# Interface substitutions in a minibinder for Campylobacter jejuni holo-[acyl-carrier-protein] synthase

Target, holo-[acyl-carrier-protein] synthase: MRVGCDIIAISRIEKIHSRHGKNFLDKFLSPKEQILIKNPATLAGLWAAKEAASKALGVGICELCSFFDIEISKDEKNAPKLKYSQKITKDFNITQTSLSISHDNGFAIAIVAVV

Starting binder, 74 residues: SDDEAAAKRRALRLMARLAERALRPIRRYLRRSAGLSLAARERGVLRMLRDQRDHARRQQAKLGFTVEFVISAS

Co-folded model of the target and the binder:
Amino acid sequence: MRVGCDIIAISRIEKIHSRHGKNFLDKFLSPKEQILIKNPATLAGLWAAKEAASKALGVGICELCSFFDIEISKDEKNAPKLKYSQKITKDFNITQTSLSISHDNGFAIAIVAVV
Amino acid sequence: SDDEAAAKRRALRLMARLAERALRPIRRYLRRSAGLSLAARERGVLRMLRDQRDHARRQQAKLGFTVEFVISAS
């Protein structure tokens, strides 16, 4: 079992987003994922989730694992879900993933576990 | 094999519990530490995450599988 965690200040994401707008969003989120953004906290949660997912593989965001190798969605119960690309799933022998996102008092935190 | 599938199901159950056990005290800490600077709160959360990693490592022999745990701040 592999686990990645990331913490980010919501204000840091908010500042980057206010400065760069959609150009920032397009660098790490698909159009479908951008629909998930409700406020600065949810945006920071999406960033933390992708960072945590890449760290769970032991590599981080790099040539081996881009932001677009990681897809975040919601299920019918509105729970966050995470899927790796077919390339990553095959290369890392991934069978199951778990994503948990929390934000409170200025921080977003994500925990990703992979088996 | 059936043994591998059973180990994966055990790992997934731990995974769900680990996230809940890690996040609950961190949320409580963040609510109670609103008077601290942003940097001090971040250091506290990282300390709590490292404690959860150390706990998970101590439990590996009992659980019957290895846990690799990476922590970062963005």
């Amino acid at each position: 079992m592999r686990v990645g965690c990331d913490i980010i200040a919501i204000s840091r994401i908010e500042k980057i987003h206010s400065r760069h707008g959609k150009n920032f969003l397009d660098k790490f989120l698909s159009p479908k994922e951008q629909i998930l953004i409700k406020n600065p906290a949810t945006l920071a949660g999406l960033w933390a989730a992708k960072e945590a997912a890449s760290k769970a593989l032991g590599v981080g965001i790099c040539e081996l694992c881009s932001f677009f190798d990681i897809e975040i969605s919601k299920d019918e119960k509105n729970a966050p879900k995470l899927k790796y690309s077919q390339k990553i799933t095959k290369d890392f022998n991934i069978t199951q993933t778990s994503l948990s996102i929390s934000h409170d008092n200025g921080f977003a935190i994500a925990i990703v576990a992979v088996v | 094999s059936d043994d591998e599938a059973a180990a994966k199901r055990r790992a997934l159950r731990l995974m769900a519990r680990l996230a809940e056990r890690a996040l609950r005290p961190i949320r409580r800490y963040l609510r109670r530490s609103a008077g601290l600077s942003l940097a001090a709160r971040e250091r506290g959360v990282l300390r709590m995450l490292r404690d959860q990693r150390d706990h998970a490592r101590r439990q590996q022999a009992k659980l019957g599988f290895t846990v690799e745990f990476v922590i970062s701040a963005s």

All structures and binding outcomes below were computed, and none was measured.

The binder's two helices lay across a target sheet that presented hydrophobic I7, F107, I109, I111 and A113, bordered by polar D104 and N105. The binder's C-terminal strand paired with the target's first strand, from M1 to I7.

Each mutant was made from, and compared with, the best design so far, called the incumbent. Below, target residues are labelled as such, and all others belong to the binder.

## The helices and their connecting loop

A34->S altered a loop alanine that had no consistent target contact. Predicted affinity was reduced, and the starting design stayed. S34 hydrogen-bonded to target N105, but F69 lost target C5 and S74 lost its bond to target W47. Those distant losses may have outweighed the gain.

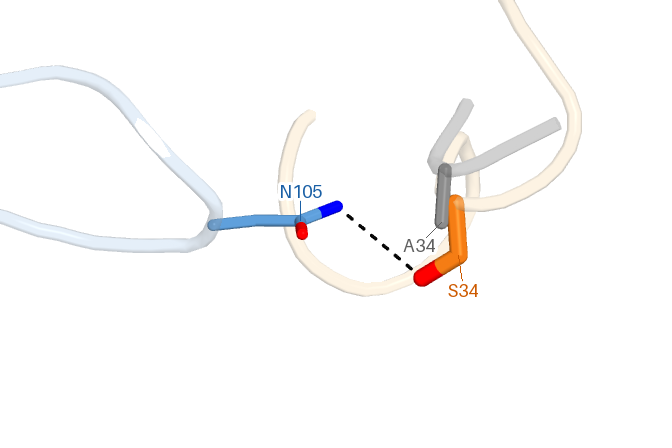
A34->S beside target N105, with the old side chain gray, the new one orange and target residues blue. Throughout, dashed lines are the polar contacts of just the one model drawn; some don't hold up in repeat predictions, and the text doesn't count them.

L12->I + A34->S paired that serine with a change in the first helix, where L12 had rested on target Q96 and V115. The resulting binder was predicted to grip more firmly, and both substitutions were carried forward. I12 kept those partners and added target T97, S98, A113 and V114, while S34 again bonded to target N105. Since the serine alone had been unfavorable, the gain pointed to isoleucine, whose branching near the backbone probably fitted this patch better.

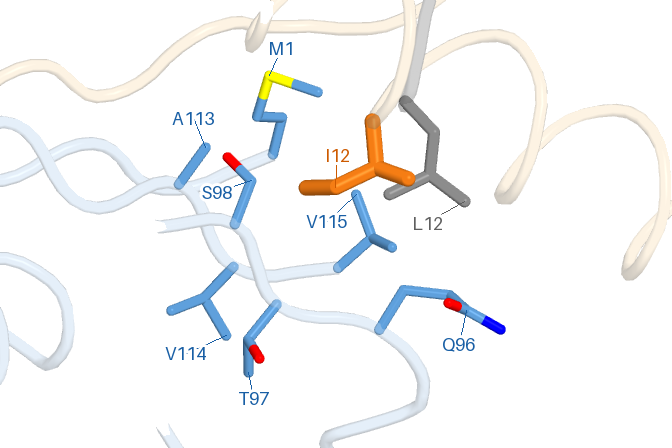
L12->I with target Q96, T97, S98, A113, V114 and V115.

A16->S + L30->K replaced an alanine that grazed target S98 and S100 and a leucine that lay against target D104 and F107. The incumbent was expected to remain by far the better binder. S16 bonded to target S98, and K30 kept a backbone bond to target N105 but left both of the leucine's packing partners. The salt bridge from R31 to target D104 also disappeared. Lysine may have suited the aromatic surface poorly, although its effect was not isolated.

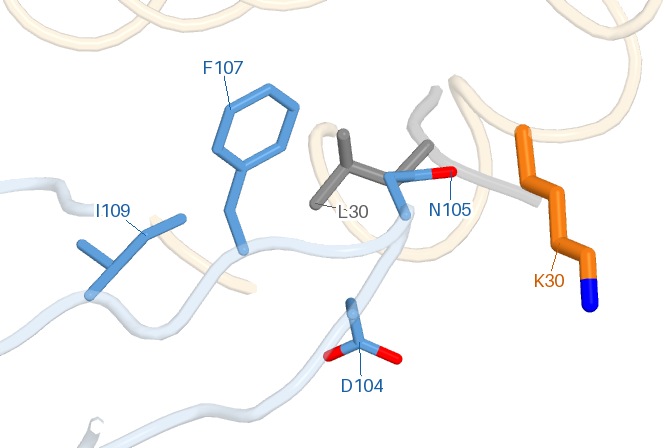
L30->K with target D104, N105, F107 and I109.

E42->M + V45->W changed the second helix, where E42 had touched target F107 and V45 had touched target I7 and I109. The mutant was predicted to associate far less readily and was dropped. It could not be placed reliably on the target, so crowding by the much larger tryptophan remained a conjecture.

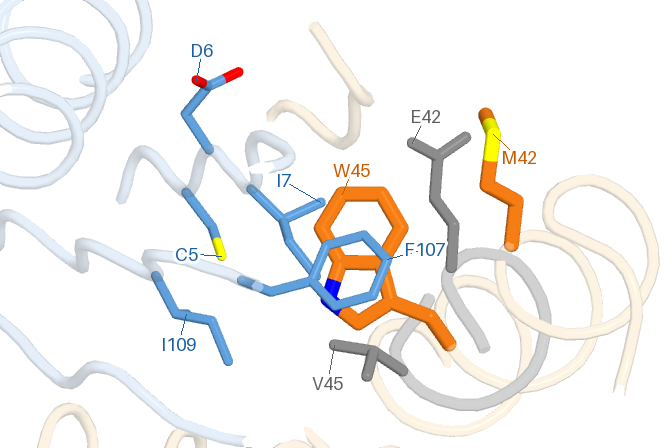
E42->M + V45->W with target C5, D6, I7, F107 and I109.

L30->F + L46->I exchanged the leucine on target D104 and F107 and another on target I7. Modelled affinity fell sharply, and neither substitution was kept. No dependable bound structure emerged to show whether the ring or the altered branching was responsible.

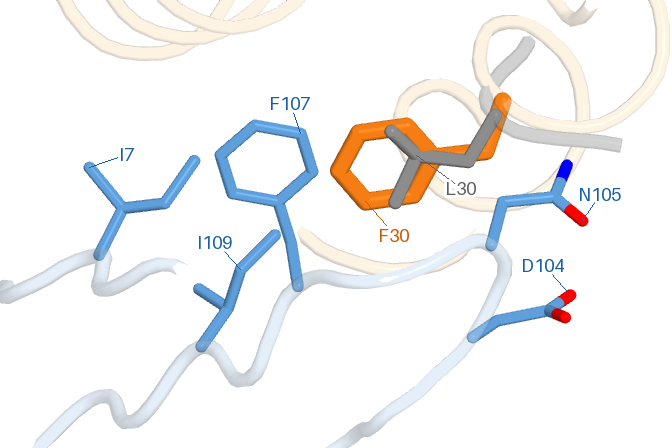
L30->F with target I7, D104, N105, F107 and I109.

## The face of the target sheet and its margins

F69->L shrank a strand residue that contacted target V3. It yielded a binder predicted to hold far less firmly than the incumbent. L69 still reached target V3, but L23 lost target S100 and V45 lost target I109. The ring may have helped support the helices over the sheet.

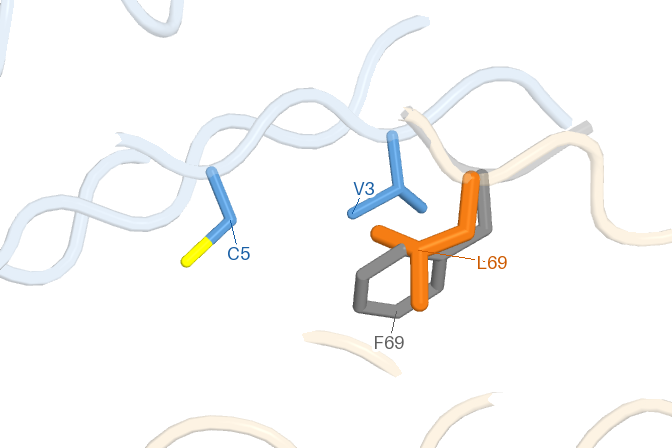
F69->L with target V3 and C5.

L30->Y changed only the leucine that met target D104, N105 and F107. The incumbent was expected to bind much better, and the mutant had no trustworthy placement. With the lysine and phenylalanine mutants, this suggested a preference for a compact aliphatic side chain here.

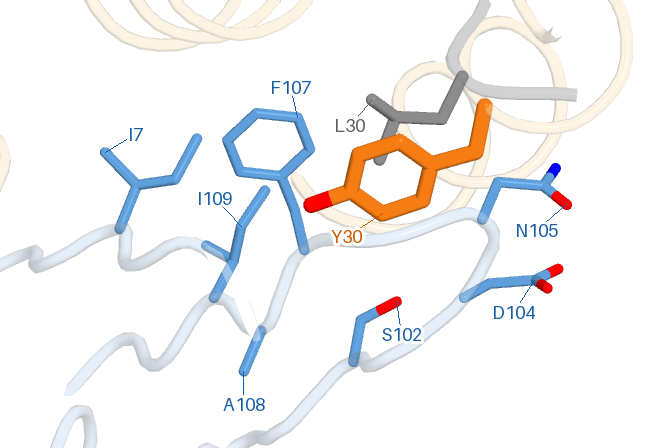
L30->Y with target S102, D104, N105, F107 and I109.

L49->W enlarged a second-helix residue that touched target C5. The mutant was predicted to associate much less readily and was discarded. W49 spread across target C5, D6, I7 and I109, while I12 lost target T97 and S98. The bulky indole may have gained its contacts by displacing the first helix.

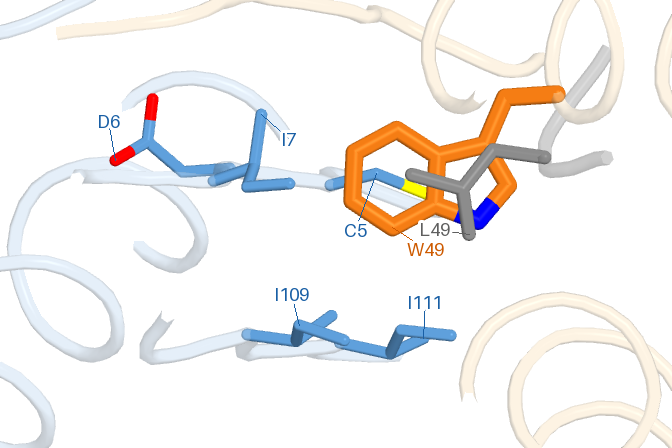
L49->W with target C5, D6, I7, I109 and I111.

K8->R + R41->Q altered a lysine on target V115 and an arginine that touched target F107 and bonded to the backbone of target N105. Computed affinity was greatly reduced, so the incumbent stood. R8 added target T95, but Q41 kept only target F107, and I12 lost target T97, S98 and A113. Either glutamine's shorter reach or a disturbed first helix could have been the cause.

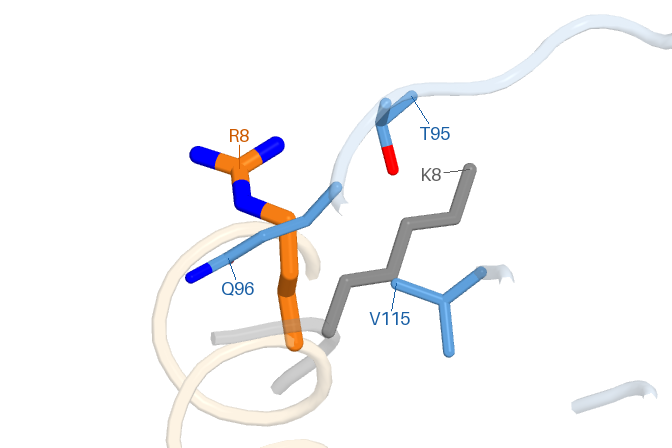
K8->R with target T95, Q96 and V115.

R53->A + Q59->E changed two second-helix residues with no lasting target contact. The mutant was expected to outperform the incumbent and replaced it. Neither new residue engaged the target. Elsewhere, I71 gained target C5, S72 a backbone bond to target K55, and S74 a contact with target E51, while other contacts lapsed. These shifts did not clearly explain the result. Alanine's helix preference or the reduced positive charge may have contributed.

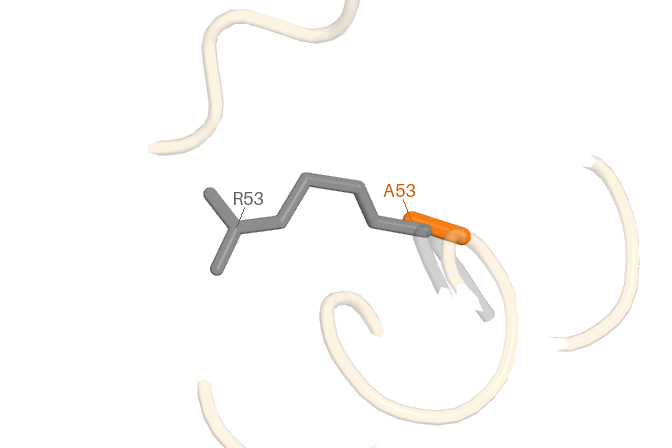
R53->A, with no target residue near enough to be drawn.

## The paired strand and tail

S74->N lengthened the terminal serine, which bonded to target D6, I7, R12 and W47. The mutant was predicted to associate far less readily than the incumbent. N74 preserved much of the network but lost the bond to target W47 and the backbone bond to target D6. The small hydroxyl probably fitted this polar site better than an amide.

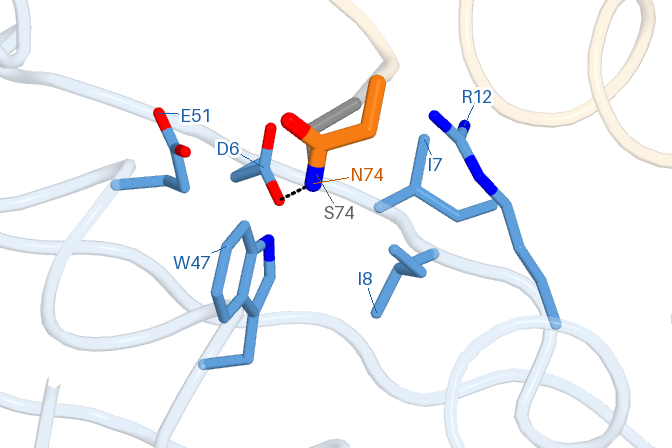
S74->N with target D6, I7, R12, W47 and E51.

E42->L + S72->Y replaced a glutamate lying on target I7 and F107 and a serine bonded to target C5, I7 and K55. Predicted affinity dropped steeply, and the pair was rejected. L42 retained the glutamate's partners, whereas Y72 lost all the serine's hydrogen bonds and merely leaned on target K55. The large ring plausibly pried the end of the strand away, though it was not tested alone.

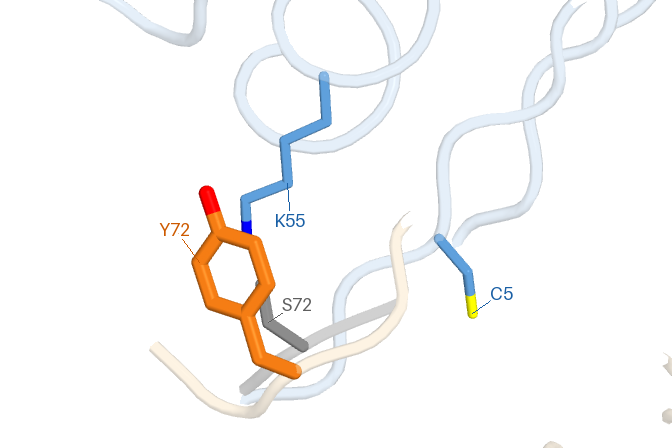
S72->Y with target C5 and K55.

L46->S + E68->M removed a leucine on target I7 and a glutamate that paired with the backbone of target M1 and V3 and formed a salt bridge with target R2. The modelled grip was far weaker than the incumbent's. S46 made no stable contact, M68 touched target G58 instead of its former partners, and first-helix contacts shifted. The binder appeared to have changed position, which could not be assigned to either substitution.

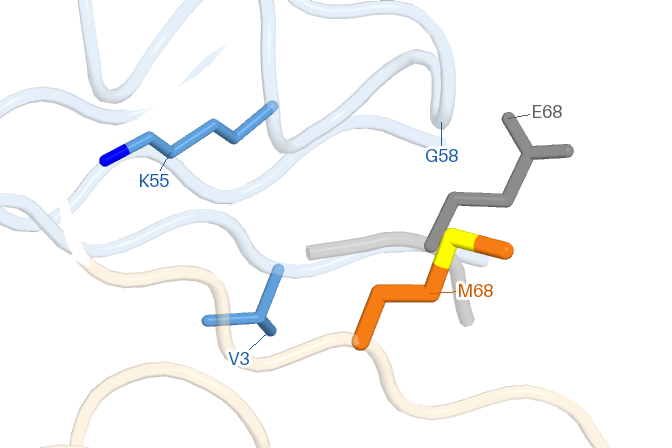
E68->M with target V3, K55 and G58, the old binder superimposed on the new pose.

## Helix packing and the interface rim

K8->E + I12->L reversed a charge beside target V115 and restored leucine where isoleucine had covered target Q96, T97, S98, A113 and V114. The incumbent was expected to remain much the better binder. E8 bonded to target T95, but L12 lost target V114 and E20 lost its bond to target S100. This agreed with a preference for isoleucine, although the charge reversal may also have mattered.

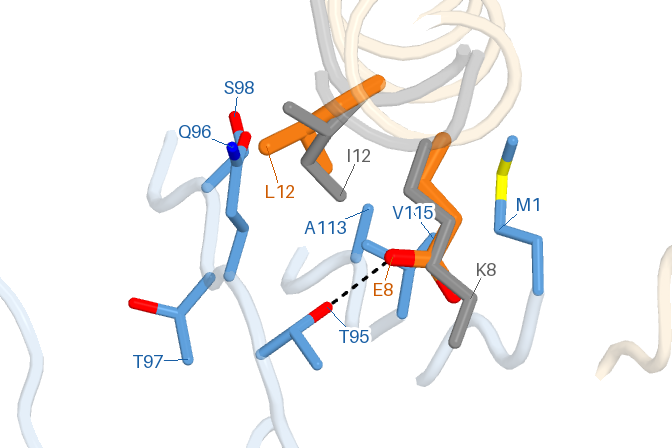
K8->E + I12->L with target T95, Q96, T97, S98, A113 and V115.

Q52->F replaced a second-helix glutamine that had no regular target partner. The mutant was predicted to associate more readily and became the incumbent. F52 settled on target I111, and nearby L49 gained target C5, I109 and I111. The ring probably extended the hydrophobic interface into available space, since no existing contact was lost.

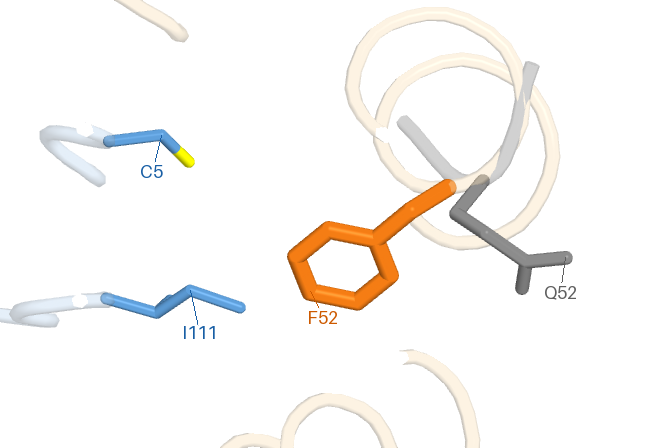
Q52->F with target C5 and I111.

L30->Y + F65->S changed the leucine on target D104 and F107 and a loop phenylalanine on target V115. Predicted affinity was reduced, and neither was retained. Y30 kept the packing partners but lost the backbone bond to target N105, R31 lost its salt bridge, and S65 only brushed target M1. Tyrosine could thus be accommodated in this background, apparently at the expense of neighboring polar contacts, though the loss of F65 may have contributed.

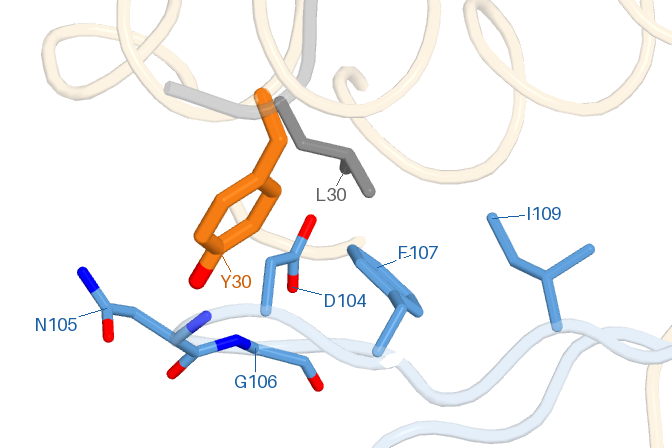
L30->Y with target D104, N105, G106, F107 and I109.

S34->D + E68->S altered the serine bonded to target N105 and the glutamate bridging to target R2. The resulting binder was predicted to grip about as firmly, and the incumbent stayed. D34 still bonded to target N105, and S68 kept its backbone pairing with target M1 and V3 without the salt bridge. Pairing therefore seemed more important than charge at position 68.

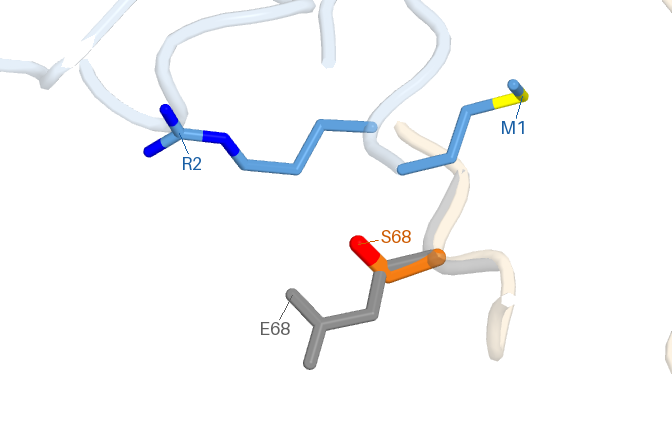
E68->S with target M1 and R2.

L38->E + V70->S replaced a leucine on target A9 and F107 and a valine that paired with target V3 and C5 and touched target K55. The mutant was expected to roughly match the incumbent and was not adopted. Both positions kept those contacts, and E38 added a bond to target S11 while S34 lost its bond to target N105. Polar residues were probably tolerated because glutamate's methylene groups could still pack and position 70 bonded through its backbone.

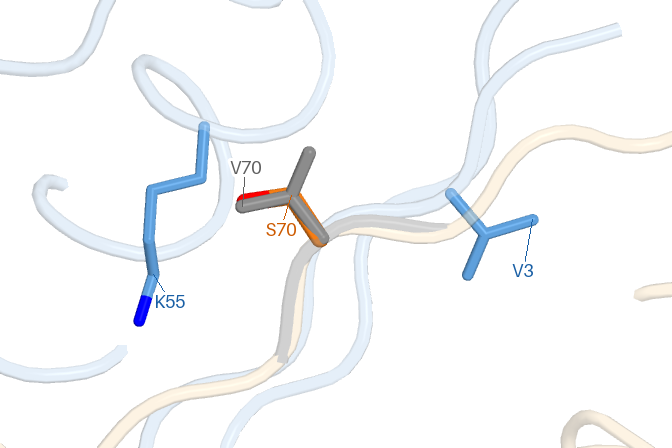
V70->S with target V3 and K55.

## The interface as a whole

The best design carried L12->I + A34->S + Q52->F + R53->A + Q59->E and was predicted to bind far better than the starting design, with a confidently modelled interface.

Final binder: SDDEAAAKRRAIRLMARLAERALRPIRRYLRRSSGLSLAARERGVLRMLRDFADHARREQAKLGFTVEFVISAS

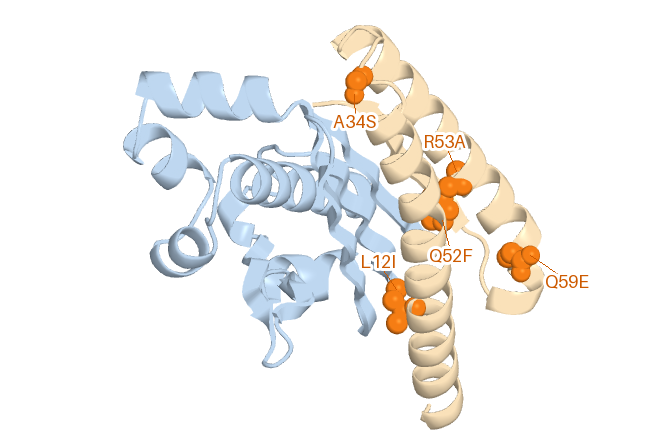
The final complex, with the target pale blue, the binder pale orange and side chains that differ from the start as orange spheres.

The predictions favored closely fitted hydrophobic side chains over the target sheet: isoleucine at 12 near target A113 and V114, leucine at 30 on target F107, leucine at 49 with phenylalanine at 52 on target I111, and phenylalanine at 69 on target V3 and C5. They also favored unbroken backbone pairing with target M1 to I7, ending in small serines at 72 and 74. At the polar border, the best design kept R31 on target D104 and R41 on target N105, and away from the interface A53 and E59 were favored as a pair.

Positions 34, 38, 68 and 70 accepted polar replacements in the combinations tried. The predictions argued against lysine or aromatic rings at 30, tryptophan at 49, leucine at 69 and asparagine at 74 and, on paired evidence only, against large rings at 45 and 72. Added bulk was favored where it reached hydrophobic surface and left existing packing and hydrogen bonds intact.